A binder for this site must satisfy two kinds of chemistry at once. On a largely helical face of a bacterial HEPN domain-containing protein, aromatic and aliphatic side chains lie among charges of both signs. Covering the oily parts can be rewarding, but burying a charge without a partner is costly. Every effect on binding described here is predicted from computed structures, and none has been measured.

The target sequence is: MAKLAQAWQRSSREDFKVAKSLFDNKHYAYCLFFCHLAVEKALKRIYLLRQQKLPPFVHNLVRIADESGLQLDNALRMDLQELTTFNIKARYEIVKAQFHRQANKSYTQKWPTRSTEILNLLKKAR

The binder, a 113-residue nanobody, starts as: DVQLVESGGGLVQPGGSLRLSCAASESTFSIYNMAWYRQGPGEQRELVAVITSDGFTFYADSVKGRFTISRDNAKNMVYLLMSNLRPEDTAVYYCNRSLRGPWGQGTQVTVSS

Co-folded model of the target and the binder:
Amino acid sequence: MAKLAQAWQRSSREDFKVAKSLFDNKHYAYCLFFCHLAVEKALKRIYLLRQQKLPPFVHNLVRIADESGLQLDNALRMDLQELTTFNIKARYEIVKAQFHRQANKSYTQKWPTRSTEILNLLKKAR
Amino acid sequence: DVQLVESGGGLVQPGGSLRLSCAASESTFSIYNMAWYRQGPGEQRELVAVITSDGFTFYADSVKGRFTISRDNAKNMVYLLMSNLRPEDTAVYYCNRSLRGPWGQGTQVTVSS
């Protein structure tokens, strides 16, 4: 349990560093994808600590948070919903090209900042 | 610390193929994204390919369509299948989960001129 929770936290931090690097190198769609992954791993750590069992193998951030017992305000719930779409859109060929076009600097730049706020909040939520 | 051991490098002619292997000792291997990096003579280490914990992959533009990254979580293994190799692919190849160390010894790939 403790070793696994520590691995989730470390992997989350590593993913977020990748997201910031991808933003700096103008790979905006992949930046958004890694923002999702960082938050997902942070939520899976919370799930493990609160439920004392393995989190579900899903990418839906709201579902992971709700099933962990974490209380979400409306703003956080909406952010997690949008972050979840970045994982889906990056993977599927039908929408992938559209996602890469939509993920410009203007759209993307708020998400590293917002993800920082979310990750800090989740670190405190224990 | 995680021990990462790269193997499978060698000397190959242009147009040839190699498969690199990376063995990890991390018991939580399946949680981490894994990547291949390479460093040519006098160059900075550059990202080649990434595979996420759930199997999503992406590649540097210079290798897209020629290289394939894969993983076997049951065996704690990551692979890089390199096809249609070019002299500019000559480098020491490293597997790692981050841009920072620790780095293993790497495995040398030399594509003959």

Residues are numbered sequentially along each chain, not by an antibody scheme. Mutations are always in the binder, mostly in its loops CDR1, CDR2 and CDR3. Each mutant is made from and compared with the reference, the best design so far.

Consider F58Y, in CDR2. Does it raise, lower, or preserve predicted binding to the target? It lowers it. F58 rests against the target's aromatic Y30 and F34, whereas the mutant cannot be placed on the target with confidence. The added hydroxyl may be hard to accommodate there, but without a reliable structure that is a guess. F58 stays.

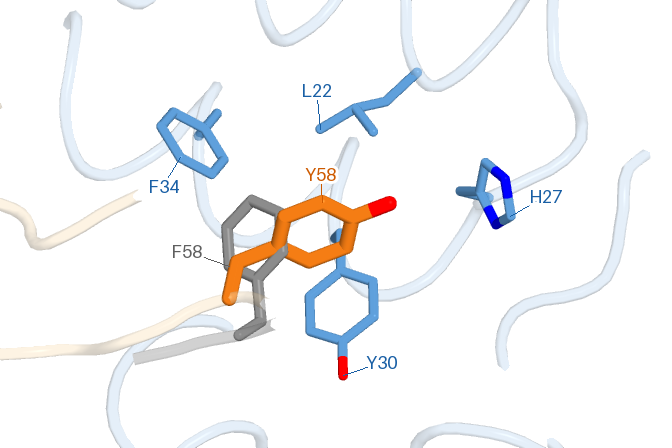
F58Y near the target's Y30 and F34, with the old side chain gray, the new one orange and target residues blue. Dashes in these pictures mark polar contacts in a single prediction; the text counts only contacts that most of the models share.

Does T52Y, also in CDR2, affect how the binder binds? It seems to: predicted binding weakens. The compact T52 fits against the target's F33 and L37, and with tyrosine no dependable binding arrangement emerges. The large ring probably needs more room than this spot offers, and the reference is unchanged.

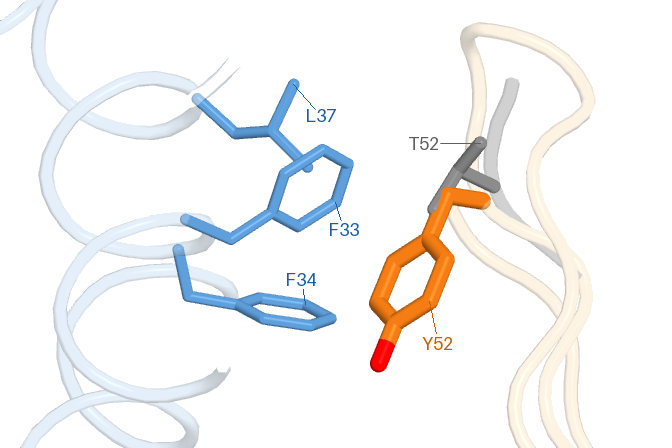
T52Y laid onto the earlier design's pose, beside the target's F33, F34 and L37.

Does the R97W mutant lose affinity for the target? No, predicted affinity is about preserved. In CDR3, R97 lies against the target's E14 and forms a salt bridge with it, but also sits near the like-charged R10. Tryptophan keeps the contact with E14 while giving up both attraction and repulsion, which may roughly cancel. R97 is retained.

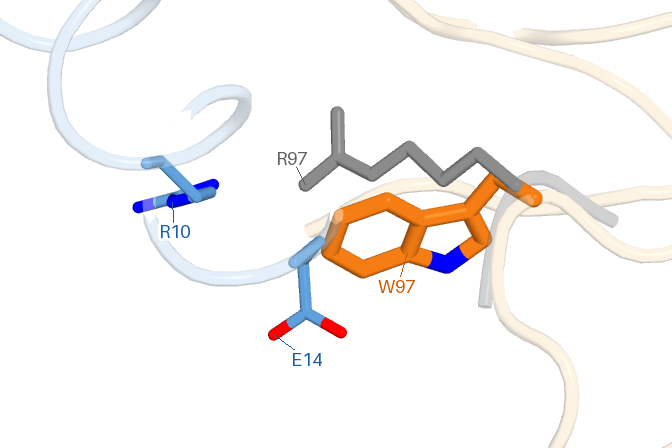
R97W with the target's R10 and E14.

How does D54S stack up against the reference on predicted binding? It falls behind. D54, in CDR2, touches the target's F57 and H59, hydrogen-bonds to H59 and forms a salt bridge with R91. Serine is shorter and uncharged, and the mutant's position on the target becomes uncertain. The carboxylate looks like an anchor, and it stays.

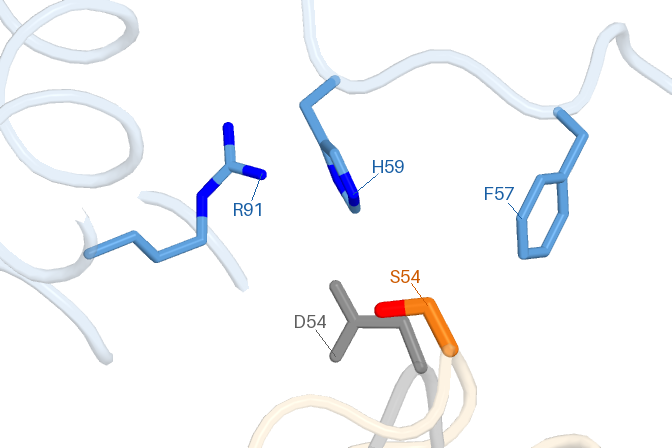
D54S with the target's F57, H59 and R91.

Take T28F, in CDR1. Is binding predicted to rise, fall or hold? It rises. Threonine reaches only the target's A7, while phenylalanine spreads across K3, L4 and A7. The binder's S27 loses its hydrogen bond to the target's K3, and I31 its contact with the target's L4, but broader coverage of this helix apparently outweighs that. T28F joins the reference.

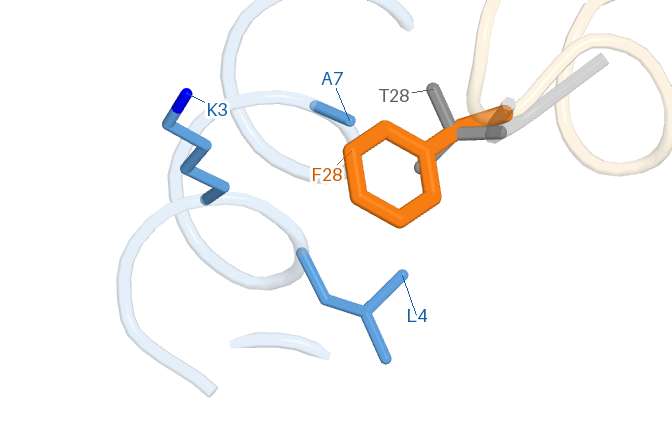
T28F with the target's K3, L4 and A7.

Can you tell whether N33T, in CDR1, affects binding? It seems to: predicted binding improves. Asparagine hydrogen-bonds to the target's D15 and K41. Threonine keeps the D15 bond and trades the other for contact with the target's F34. The binder's T52 also reaches F34, although D54 no longer nestles against the target's H59. A hydroxyl paired with a methyl plausibly suits this border between charged and oily surface. N33T is carried forward.

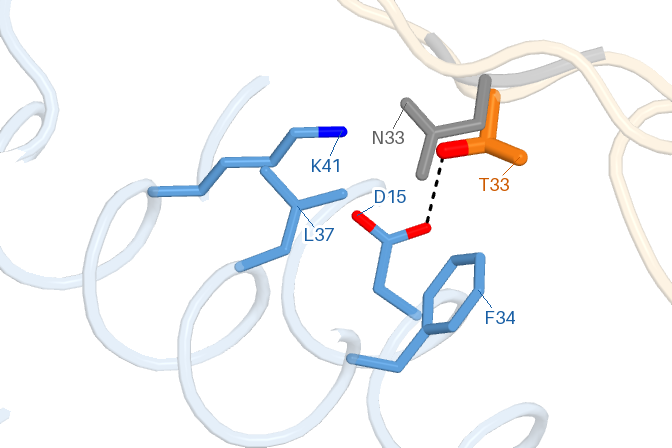
N33T with the target's D15, F34, L37 and K41.

Does Y32D, in CDR1, cost affinity? No, predicted affinity is roughly preserved. Tyrosine covers the target's A7, R10 and S11. Aspartate instead makes a salt bridge to R10 and a hydrogen bond to S11, but approaches the like-charged E14. The binder's L99 gains contact with the target's S21, while I31 loses its backbone bond to S11 and T52 slips away from F34 and L37. Gains and losses appear to balance, so Y32 stays.

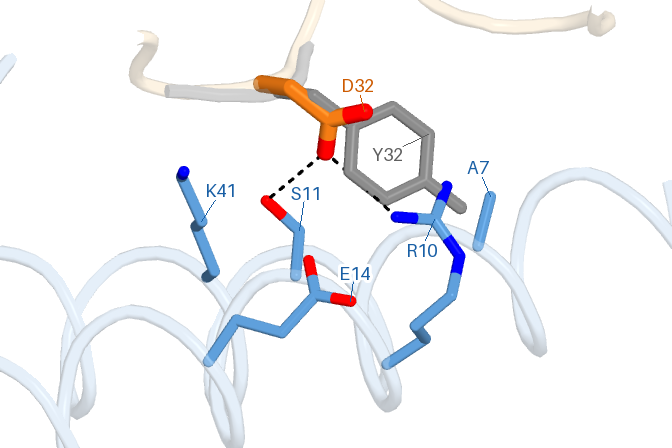
Y32D with the target's A7, R10, S11, E14 and K41.

Where does I31M stand against the reference on predicted binding? Behind it. I31, in CDR1, lies against the target's A7 and W8, with backbone hydrogen bonds to S11 and K41. Methionine keeps all this and adds the target's L4, though the binder's Y32 loses touch with A7. The contacts do not clearly explain the drop; perhaps a stiff, branched side chain fits better than a flexible one. I31 is kept.

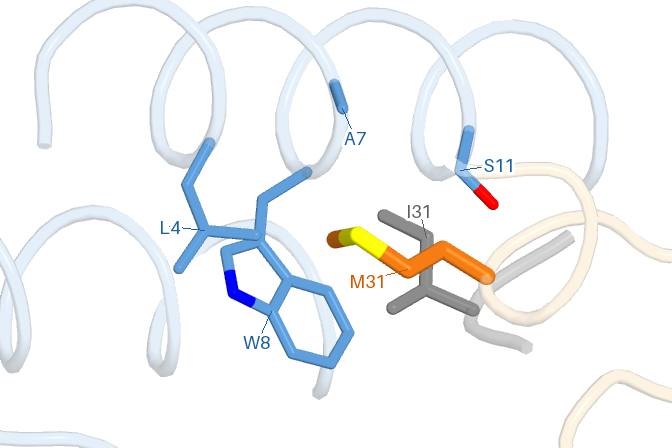
I31M with the target's L4, A7, W8 and S11.

Consider F58L. Does it raise, lower, or preserve predicted binding? It roughly preserves it. In the current reference F58 touches the target's Y30, and leucine touches both Y30 and F34. A sizeable aliphatic side chain can apparently stand in for the ring, but with no clear gain, F58 remains.

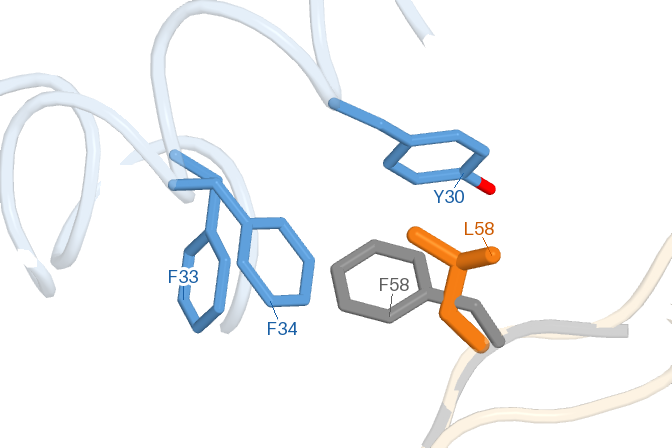
F58L with the target's Y30, F33 and F34.

Does F28E change how well the binder binds? In the prediction, it doesn't appear to. Glutamate keeps phenylalanine's contacts with the target's L4 and A7 but loses K3, forming no salt bridge with that lysine. The binder's I31 regains the target's L4, which may compensate. This position evidently need not be aromatic, though F28 is retained.

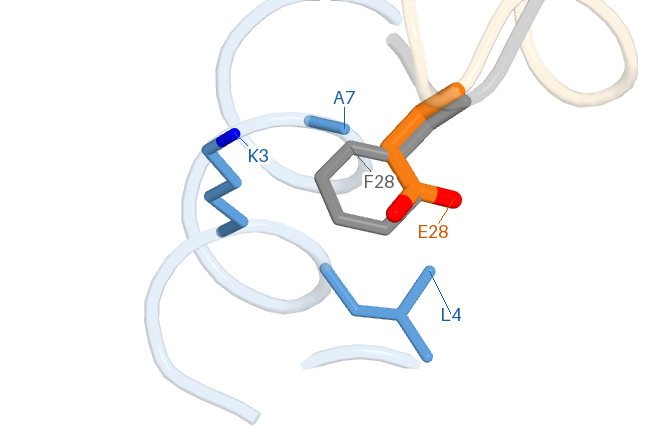
F28E with the target's K3, L4 and A7.

Does the F28W mutant lose affinity for the target? Yes, it is predicted to. Tryptophan touches the target's L4 and A7 but, unlike phenylalanine, misses K3. Glutamate misses K3 too, without a penalty, so that alone is no explanation. The bulky double ring may sit awkwardly on the helix. F28 stays.

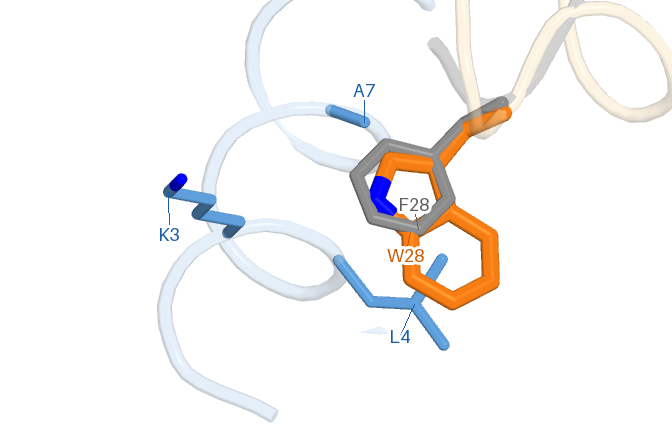
F28W with the target's K3, L4 and A7.

How does I31S stack up against the reference on predicted binding? Far behind it. The backbone hydrogen bonds to the target's S11 and K41 survive, but serine loses isoleucine's hold on A7 and W8. A new contact between the binder's L99 and the target's S21 does not rescue it. Nonpolar contact near W8 seems important and, given the methionine result, so does shape. The mutation is dropped.

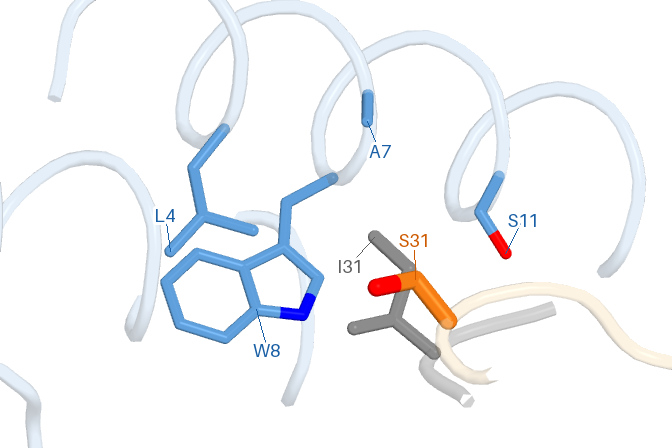
I31S with the target's L4, A7, W8 and S11.

Take L99S, in CDR3. Is binding predicted to rise, fall or hold? It rises, by a large margin. Leucine only grazes the target's K17 and S21, and serine makes no lasting contact. The binder's I31 even loses its contact with the target's A7 and its backbone bond to S11. The contacts do not account for the gain. Possibly serine suits these polar surroundings better or lets the loop settle differently. L99S enters the reference.

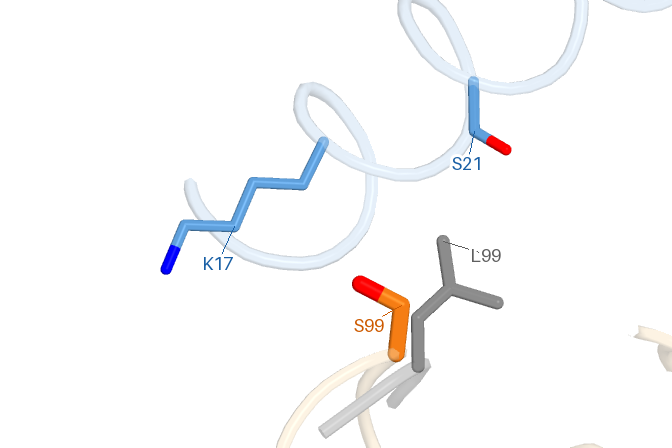
L99S with the target's K17 and S21.

Can you tell whether T52G affects binding? It seems to: predicted binding weakens sharply. T52 now sits against the target's F33, F34 and L37, and glycine, with no side chain, loses them all. The binder's I31 recovers its contacts with the target's A7 and S11, and D54 settles against H59 again, but this is not enough. Together with T52Y, the result suggests a space that needs filling by something small. T52 stays.

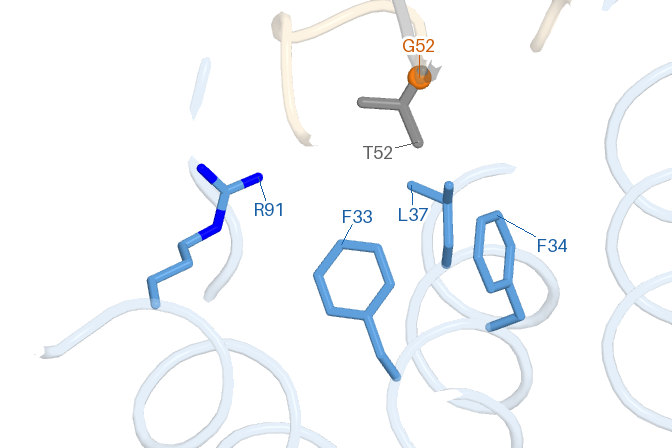
T52G with the target's F33, F34, L37 and R91.

Does F56M, in CDR2, cost affinity? Yes, predicted affinity falls. Phenylalanine contacts the target's Y30, F33, A90 and R91, and methionine keeps all but Y30. A flat, rigid ring probably spans these aromatics and the arginine better than a flexible chain can. F56 is kept.

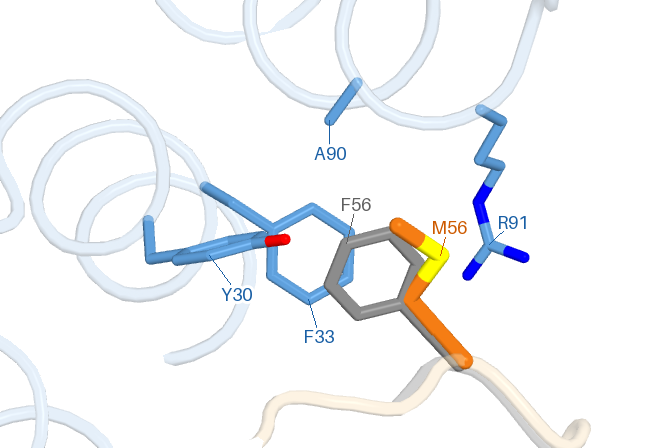
F56M with the target's Y30, F33, A90 and R91.

How does Y32D compare on predicted binding now that the reference carries L99S? It is roughly level. Aspartate again exchanges tyrosine's coverage of the target's A7, R10 and S11 for a salt bridge to R10 and a hydrogen bond to S11. The binder's E26 also pairs with R10, and I31 regains A7 and its bond to S11, but the binder's R97 lets go of the target's E14, salt bridge included. The charges seem to swap partners without net benefit, and Y32 remains.

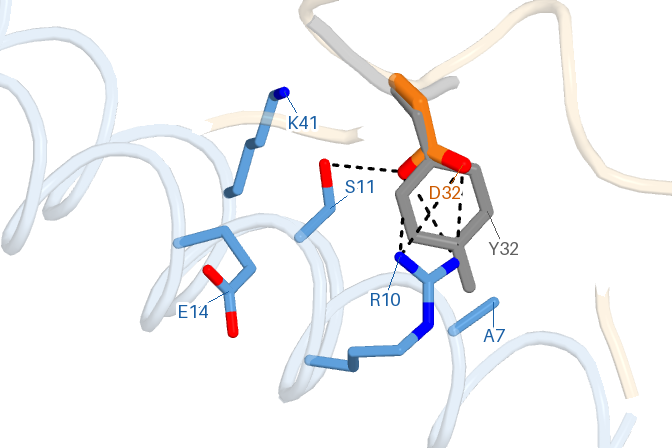
Y32D with the target's A7, R10, S11, E14 and K41.

Consider F28Y. Does it raise, lower, or preserve predicted binding? It roughly preserves it. Tyrosine lies across the target's K3, L4 and A7 just as phenylalanine does. Its hydroxyl finds no partner on the target and may simply face solvent. The reference keeps F28.

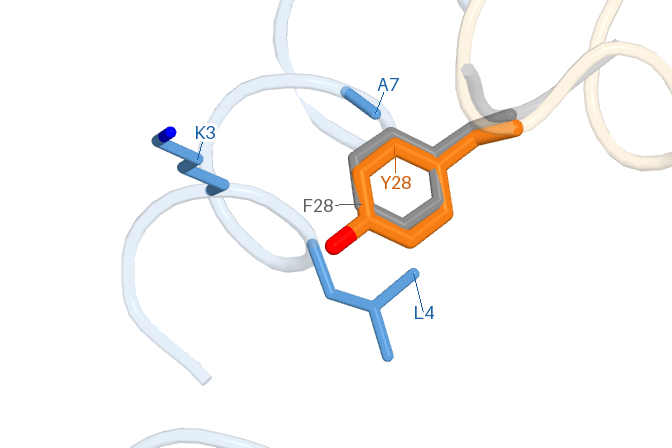
F28Y with the target's K3, L4 and A7.

Does F58V affect how the binder binds? It seems to: predicted binding weakens. In this reference F58 reaches the target's L22, H27 and Y30, while valine touches only Y30. A new hydrogen bond from the binder's D61 to the target's H27 does not make up the difference. Since leucine is tolerated in an earlier reference, valine is probably too short. F58 stays.

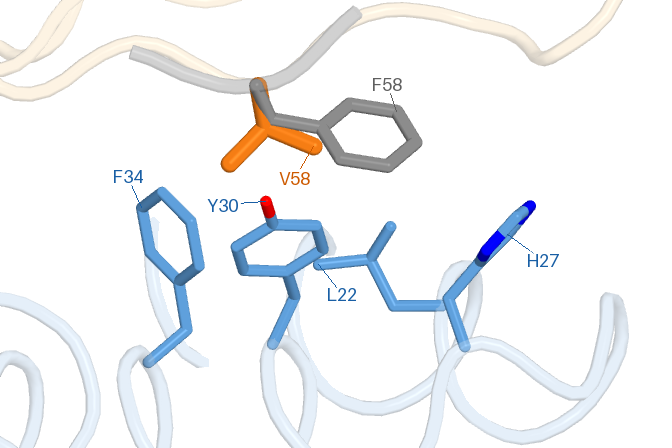
F58V with the target's L22, H27, Y30 and F34.

The best design overall carries T28F, N33T and L99S. Its interface is modelled with confidence, and it is predicted to bind far better than the starting nanobody.

Its sequence is: DVQLVESGGGLVQPGGSLRLSCAASESFFSIYTMAWYRQGPGEQRELVAVITSDGFTFYADSVKGRFTISRDNAKNMVYLLMSNLRPEDTAVYYCNRSSRGPWGQGTQVTVSS

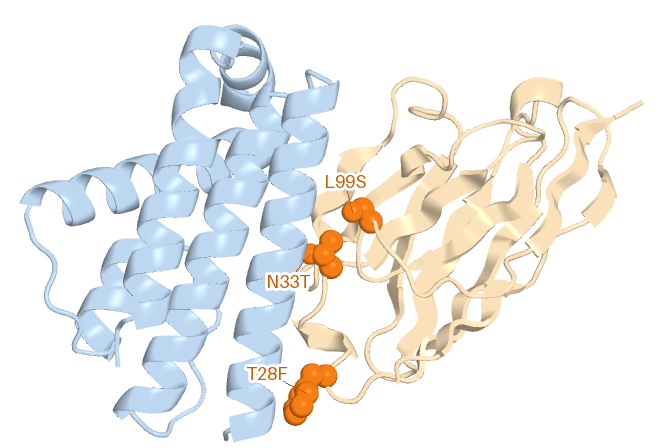
The whole final complex, with the target pale blue, the binder pale orange and the side chains that differ from the start as orange spheres.

What, then, does this target want from a binder? The predictions favor close-fitting cover of its hydrophobic patch around Y30, F33, F34 and L37. In the binder's CDR2, that means a compact threonine at 52, a phenylalanine at 56, and a sizeable nonpolar residue, phenylalanine or leucine, at 58. Beside these, they favor an aspartate at 54 to meet the target's H59 and R91.

In CDR1, they favor isoleucine at 31 against the target's W8, and threonine at 33 bonded to the target's D15. Position 28 does well with phenylalanine along the target's K3, L4 and A7, and about as well with tyrosine or glutamate. Binder positions 32 and 97 are more forgiving, since making or losing a salt bridge near the target's R10 and E14 changes little. At 99, on the polar rim, serine is strongly favored over leucine despite making no lasting contact.

The predictions argue most strongly against emptying a hydrophobic contact, as with serine at 31 or glycine at 52, and also against valine at 58 or removing the charge at 54. They likewise disfavor methionine at 31 or 56, and the added bulk of tryptophan at 28 or tyrosine at 52 or 58.